# Fitting a minibinder to an HD domain-containing protein

How does a small protein grip a surface that mixes acidic side chains, basic ones and exposed tyrosine rings? Charged groups give up contact with water when they are covered and need polar partners in return, while rings offer flat faces that call for a matching shape. This site on an HD domain-containing protein poses both problems to an 80-residue minibinder. All binding outcomes and structures described here come from a model, and none has been measured.

Target sequence: MNIDIANVLATMINYEQGCPHRVNHFLKVHSFARIIGEAEGLNSSEQYILEVAAAMHDCGIRASLLKHGYYNGKMQEEEGPAVAEKMMLELGMEEAIRDRVNFLIGHHHTYTNIDGSDYRILVEADFLVNIYEDELSADAIESVKEKYFITKKGREILTSLYQMPNEAGI

Starting binder sequence: QRITREELERLSREELLELYRRAHDEMYARHGHPLGISVSVLRRLSREELVRILREVYDYLRRHPGYEDIARIMEAILRR

A model of the two together, with the target as the first chain:
Amino acid sequence: MNIDIANVLATMINYEQGCPHRVNHFLKVHSFARIIGEAEGLNSSEQYILEVAAAMHDCGIRASLLKHGYYNGKMQEEEGPAVAEKMMLELGMEEAIRDRVNFLIGHHHTYTNIDGSDYRILVEADFLVNIYEDELSADAIESVKEKYFITKKGREILTSLYQMPNEAGI
Amino acid sequence: QRITREELERLSREELLELYRRAHDEMYARHGHPLGISVSVLRRLSREELVRILREVYDYLRRHPGYEDIARIMEAILRR
């Protein structure tokens, strides 16, 4: 029996106490990941793993900041799995789920050898949020789309948000 | 020519943020992935914290194989 995703998110909100921007980030990534995963027809196991990974993917940032005063994608991949493993054990998650979630967290800024739809969708969902938070230019958005967006739903969302006129102007 | 601490310290908060945003944008355009700390997070930091973060980012980019191009872009932006 799998712990409810709402409880995973609540655990992550508690873990990220004092940092509303990281909470807002992973809530948005989770929402995009859920939408894309459902639209792309992931089975229930894949969908659950994806949503857990989306909720937890940035859990290495806090450890990286404490150790180095800075973080980047590699540091997150190095620090994240141990942090996630501890939380997933406390939540009673099965080993197979923990192993896949830790793999995804340890690779979520590694864009070669993407080995499954859960991994692909996590990458796309994280980019959708990063495009907004990093205020990417149209050229950078197109580069990311062409290199890393493969799913039909992920590309539809990106195009709708960033490559269509805003008729309201605001 | 390496960016000095004094050069970063002379920049206004807005100039520091824009230097980072442009470097971040070029990282996406050239390498297809984020640089590190998001721009939205940096907007919440003090000017002193921004100087520290930009120093750490620049030092990493200078020394990391494959990212020297982004470090050179940062240098070029600052010297314009």

At the start, the binder's second and third helices meet the target's acidic run of E133, D134 and E135. The loop between those helices reaches the target's H109, Y111, Y70 and Y71, and the fourth helix rests on Y70. Each design below is made from, and compared with, the best one so far, called the reference.

## Design 1: V to Q at position 41

The binder's V41, in the third helix, rests against the target's H21. Glutamine here is predicted to leave binding about the same, so the reference stands. Q41 keeps the contact and adds a hydrogen bond to H21, which may only repay the cost of taking an amide out of water.

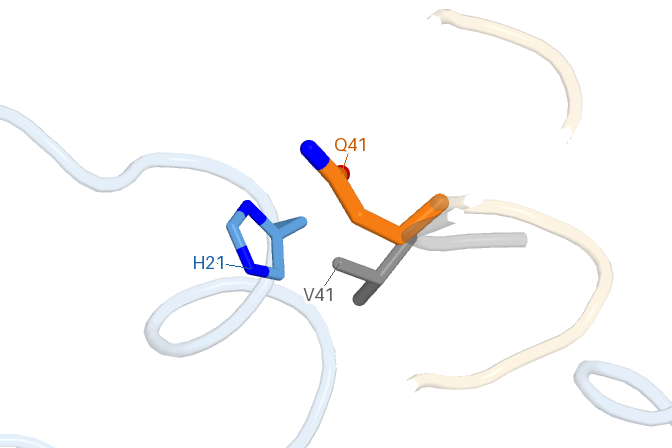
V to Q at position 41, with the old side chain in gray, the new one in orange and the target's H21 in blue. Each close-up shows one of several predicted models, with close polar atoms joined by dashes; the text follows the consensus of the predictions, so the two can differ.

## Design 2: A to F at position 29

In the binder's second helix, A29 meets the target's S143 through a backbone hydrogen bond. The edit is predicted to improve binding and is carried forward. F29 keeps that bond, adds another from its backbone to the target's K147, and lies against D139, A140 and S143. The ring probably covers surface that alanine is too small to reach.

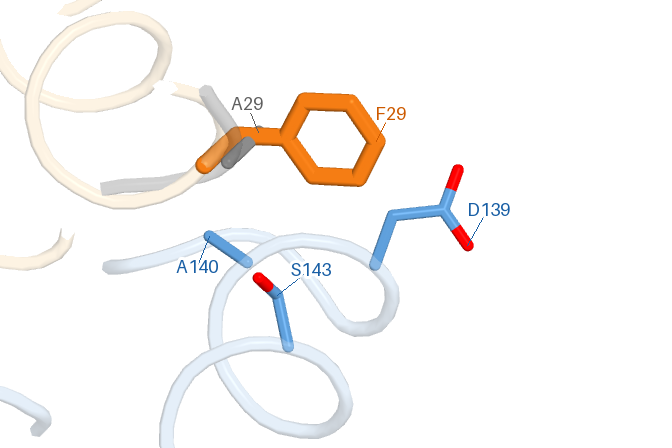
A to F at position 29, beside the target's D139, A140 and S143.

## Design 3: H to Y at position 33

The binder's loop residue H33 leans on the target's Y111. Tyrosine is predicted to be harmless but no real help, and is not kept. Y33 touches both Y111 and H109 and hydrogen bonds to the H109 backbone. The binder's I37 meanwhile loses the target's Y70, so gains and losses along the loop may cancel.

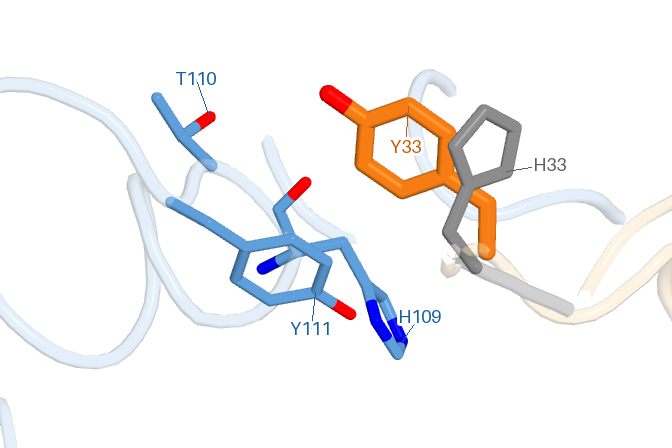
H to Y at position 33, with the target's H109, T110 and Y111.

## Design 4: S to N at position 40

S40, in the binder's third helix, sits against the target's E133, and their backbones share a hydrogen bond. With asparagine, the design is about as likely to bind, by the model, and serine stays. N40 makes the same contacts, as one might expect when the hydrogen bond needs no side chain.

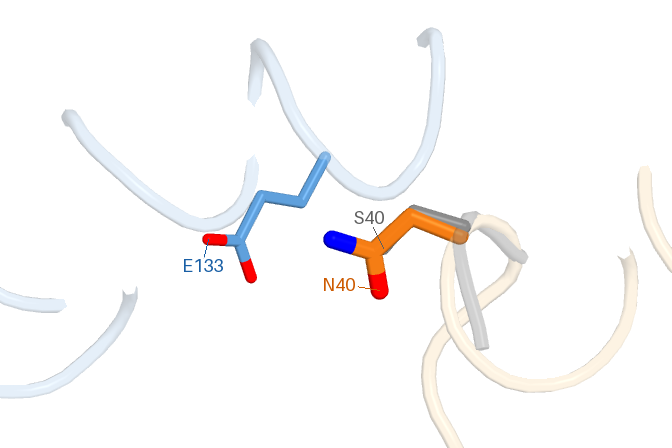
S to N at position 40, next to the target's E133.

## Design 5: F to E at position 29

The binder's F29 covers the target's D139, A140 and S143. Glutamate is predicted to impair binding, so the ring remains. E29 still touches A140 but loses the contacts with S143 and brings a negative charge close to D139. Repulsion and reduced packing probably both contribute.

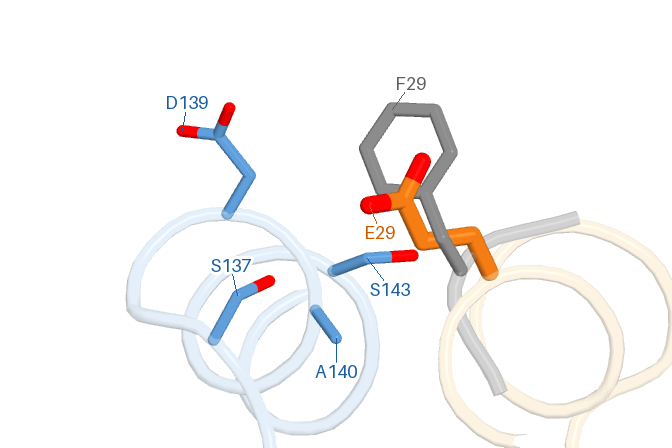
F to E at position 29, among the target's S137, D139, A140 and S143.

## Design 6: V to R at position 39

V39, in the binder's third helix, nestles against the target's D134 and bonds to it through the backbone. The arginine design is inferior by the score and is dropped. R39 forms a salt bridge with the target's E135, but the binder's D25 loses its hydrogen bonds to S137. Making room for the long side chain seems to cost more than the charge pair returns.

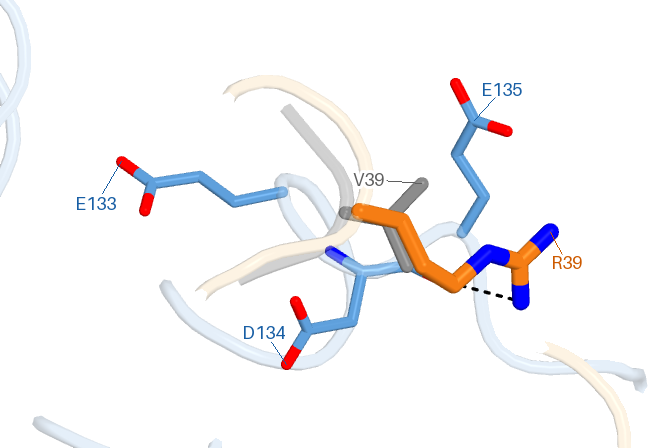
V to R at position 39, alongside the target's E133, D134 and E135.

## Design 7: S to K at position 40

The binder's S40 touches the target's E133 and pairs with its backbone. Lysine is predicted to make little difference, and the reference is unchanged. K40 preserves the backbone bond, reaches the target's Y132 and forms a salt bridge with E135. With serine, asparagine and lysine faring alike, the backbone appears to matter most here.

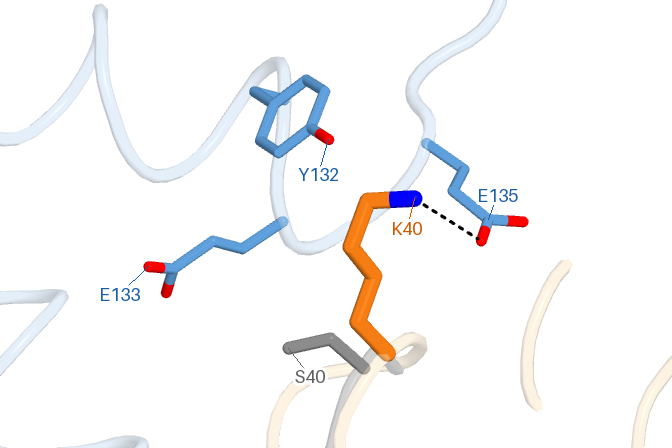
S to K at position 40, with the target's Y132, E133 and E135.

## Design 8: Y to R at position 60

Y60, in the binder's fourth helix, only grazes the target's Y70 and N72. This edit is predicted to be harmful and is discarded. R60 lies against Y70, but elsewhere the binder's I37 leaves Y70, H33 trades Y111 for H109, and S40 packs less closely with E133. These scattered changes may explain the decline, though no single cause stands out.

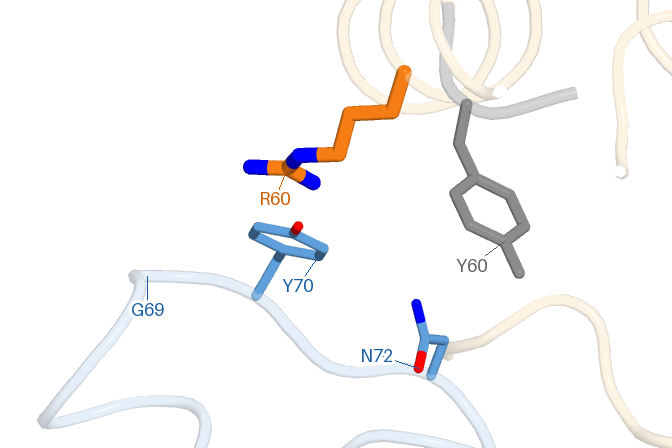
Y to R at position 60, near the target's G69, Y70 and N72.

## Design 9: V to E at position 41

The binder's V41 still has the target's H21 as its partner. Glutamate is predicted to boost binding, and this design becomes the reference. E41 hydrogen bonds to H21, touches Y71 and forms a salt bridge with R22. The binder's I37 and S38 also gain hydrogen bonds to Y71, while its Y28 lets go of D134. Since the similarly sized glutamine brings no gain, the negative charge is the likely advantage.

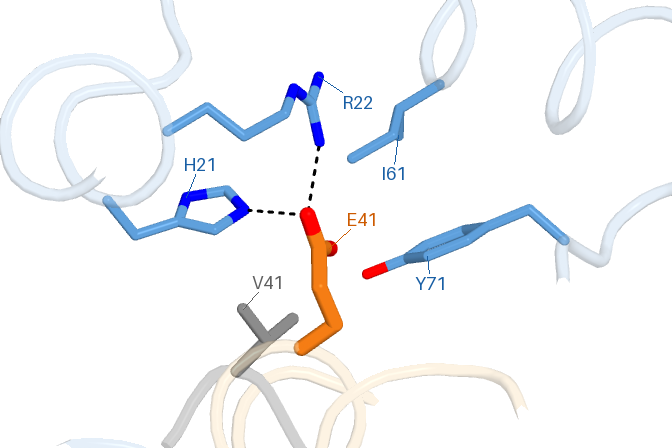
V to E at position 41, with the target's H21, R22, I61 and Y71.

## Design 10: Y to I at position 28

From the second helix, the binder's Y28 contacts the target's nonpolar F127, L136 and V144. Isoleucine makes the design more likely to bind, by the model, and is kept. Of those three, I28 touches only L136, so its own contacts do not explain the gain. A smaller side chain may let other parts settle: the binder's P34 now meets Y111, and its S40 backbone bonds to D134.

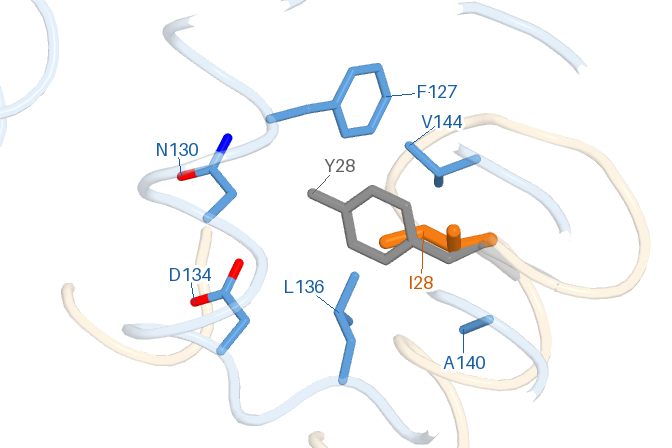
Y to I at position 28, with target residues including F127, L136 and V144.

## Design 11: V to R at position 39

In the updated reference, the binder's V39 retains its packing and backbone bond with the target's D134. This time arginine is predicted to impair binding severely, and valine stays. The model cannot place the binder reliably, so there are no new contacts to interpret. Both arginine designs suggest that this spot suits a compact residue, despite the acids around it.

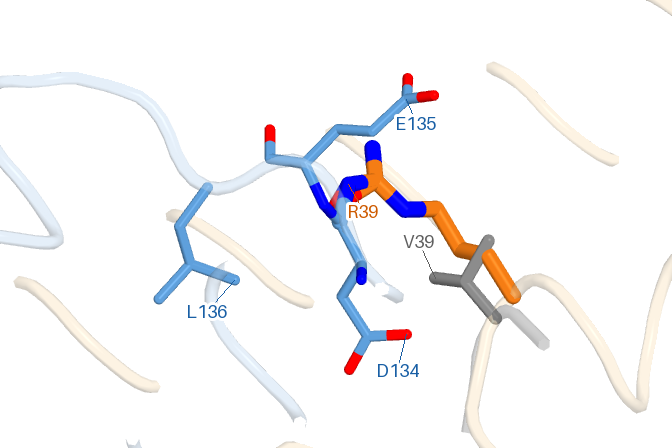
V to R at position 39, with the target's D134, E135 and L136.

## Design 12: H to E at position 33 and I to P at position 37

In the binder's loop, H33 touches the target's Y111, while I37 lies against Y70 and Y71 and bonds to the Y71 backbone. Together the edits are predicted to be helpful, and both enter the reference. E33 forms a salt bridge with the target's K74. P37 rests on Y71, giving up Y70 and the backbone bond. Charge pairing, a stiffer loop or both could be responsible, and the paired test cannot separate them.

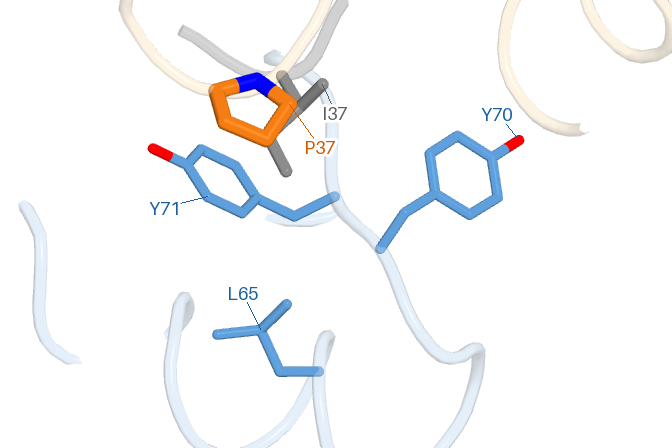
I to P at position 37, beside the target's L65, Y70 and Y71.

## Design 13: D to V at position 25 and G to S at position 36

D25, in the binder's second helix, hydrogen bonds to both the side chain and backbone of the target's S137, and the loop's G36 just brushes Y71 and N72. The pair is predicted to diminish binding sharply, and neither edit is kept.

The binder shifts, with V25 against A140 and S36 against Y71 and N72. Its H24 loses D134, and its I28 loses L136. Valine cannot replace aspartate's hydrogen bonds, and serine may restrict a turn that glycine allows, so either edit could be the cause.

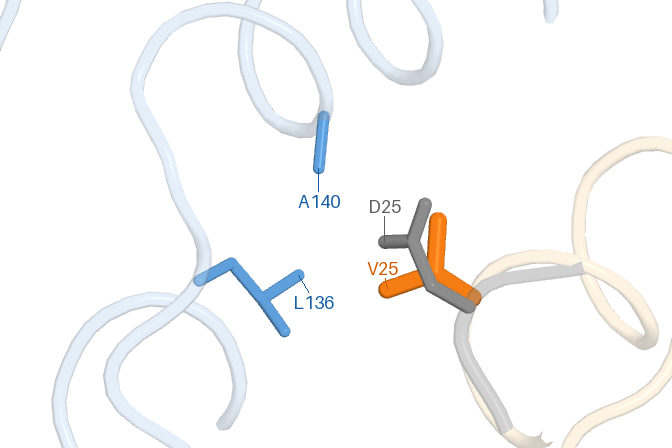
D to V at position 25, with the old binder laid onto the new pose near the target's L136 and A140.

## Design 14: H to N at position 24

The binder's H24, in the second helix, presses against the target's D134 and hydrogen bonds to it. The asparagine design is superior by the score and takes over as the reference. N24 keeps the hydrogen bond without the packing, and the binder's S38 gains contact with E133. A smaller hydrogen bond donor may fit more easily beside the acidic run.

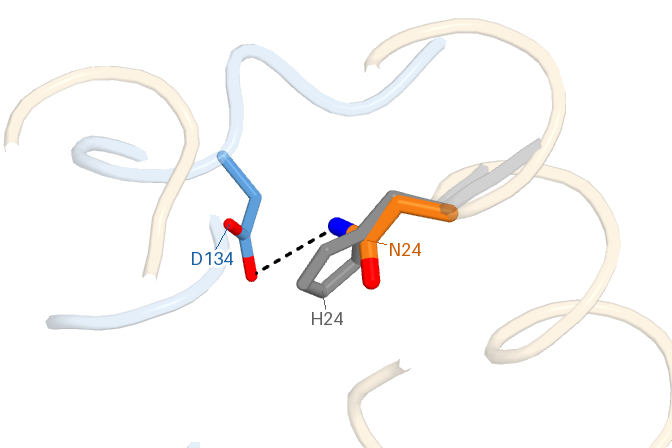
H to N at position 24, facing the target's D134.

## Design 15: H to S at position 31 and Y to F at position 60

H31, in the binder's second helix, makes only glancing contact with the target's Y111 and Y148, while Y60 by now lies against Y70, N72 and M75. The edits are predicted to be harmless together, with no clear gain, and are not carried forward. S31 bonds through its backbone to Y148, and F60 retains only Y70. One change may offset the other, or both may matter little.

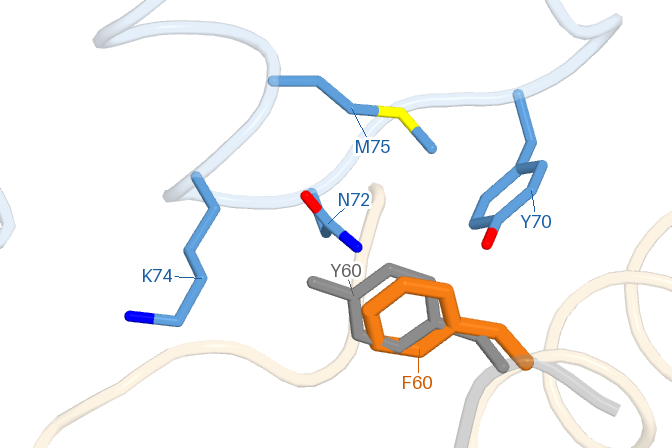
Y to F at position 60, with the target's Y70, N72, K74 and M75.

## Design 16: E to K at position 33

The binder's E33 pairs with the target's K74. With lysine, the design is less likely to bind, by the model, so glutamate stays. K33 loses the salt bridge and scarcely reaches H109, and the binder's Y60 comes away from Y70, N72 and M75. A positive charge probably sits poorly near K74, although this does not show that glutamate alone accounts for the gain in design 12.

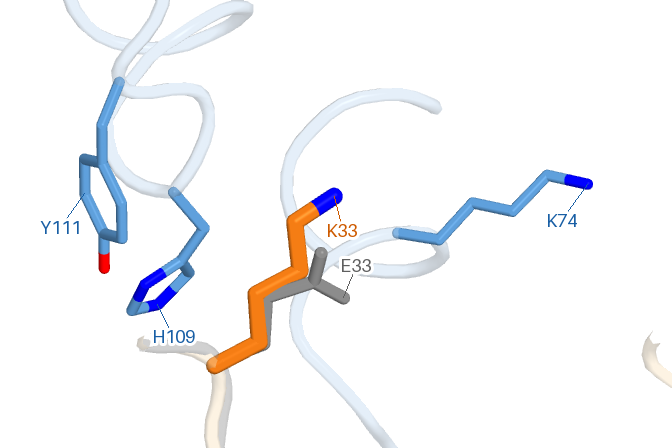
E to K at position 33, near the target's K74, H109 and Y111.

## What this target wants from a binder

The best overall is design 14, which is far superior to the start by the score and has a confidently predicted interface. Its edited residues are N24, I28, F29, E33, P37 and E41.

Final binder sequence: QRITREELERLSREELLELYRRANDEMIFRHGEPLGPSVSELRRLSREELVRILREVYDYLRRHPGYEDIARIMEAILRR

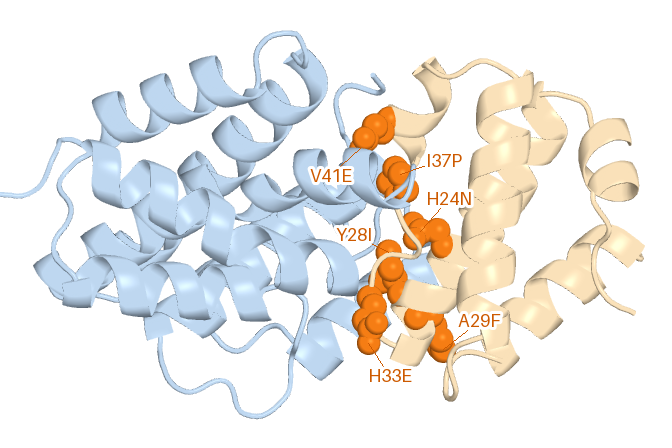
The whole final complex, with the target in pale blue, the binder in pale orange and side chains that differ from the start as orange spheres.

Along the binder's second helix, the predictions favor a compact hydrogen bond donor at 24 for the target's D134, a modest nonpolar residue at 28 for L136, and an aromatic ring at 29 over D139, A140 and S143. The best design also retains D25 as the partner of the target's S137.

In the loop and third helix, they favor acids that face the target's basic residues: glutamate at 33 for K74, together with proline at 37 against Y71, and glutamate at 41 near H21 and R22. In the final model E41 contacts H21 and Y71 without the R22 salt bridge, so that particular pairing is uncertain. Position 39 does better with compact valine than with arginine, while position 40 bonds through its backbone and tolerates each side chain tried. In the fourth helix, the binder's I53, E56, V57 and Y60 gather around the target's Y70.

The predictions disfavor an acid at 29, lysine at 33, arginine at 39 or 60, and the combination of valine at 25 with serine at 36. They also give no automatic reward for an extra hydrogen bond or salt bridge, so each new contact is best weighed against what the rest of the interface gives up.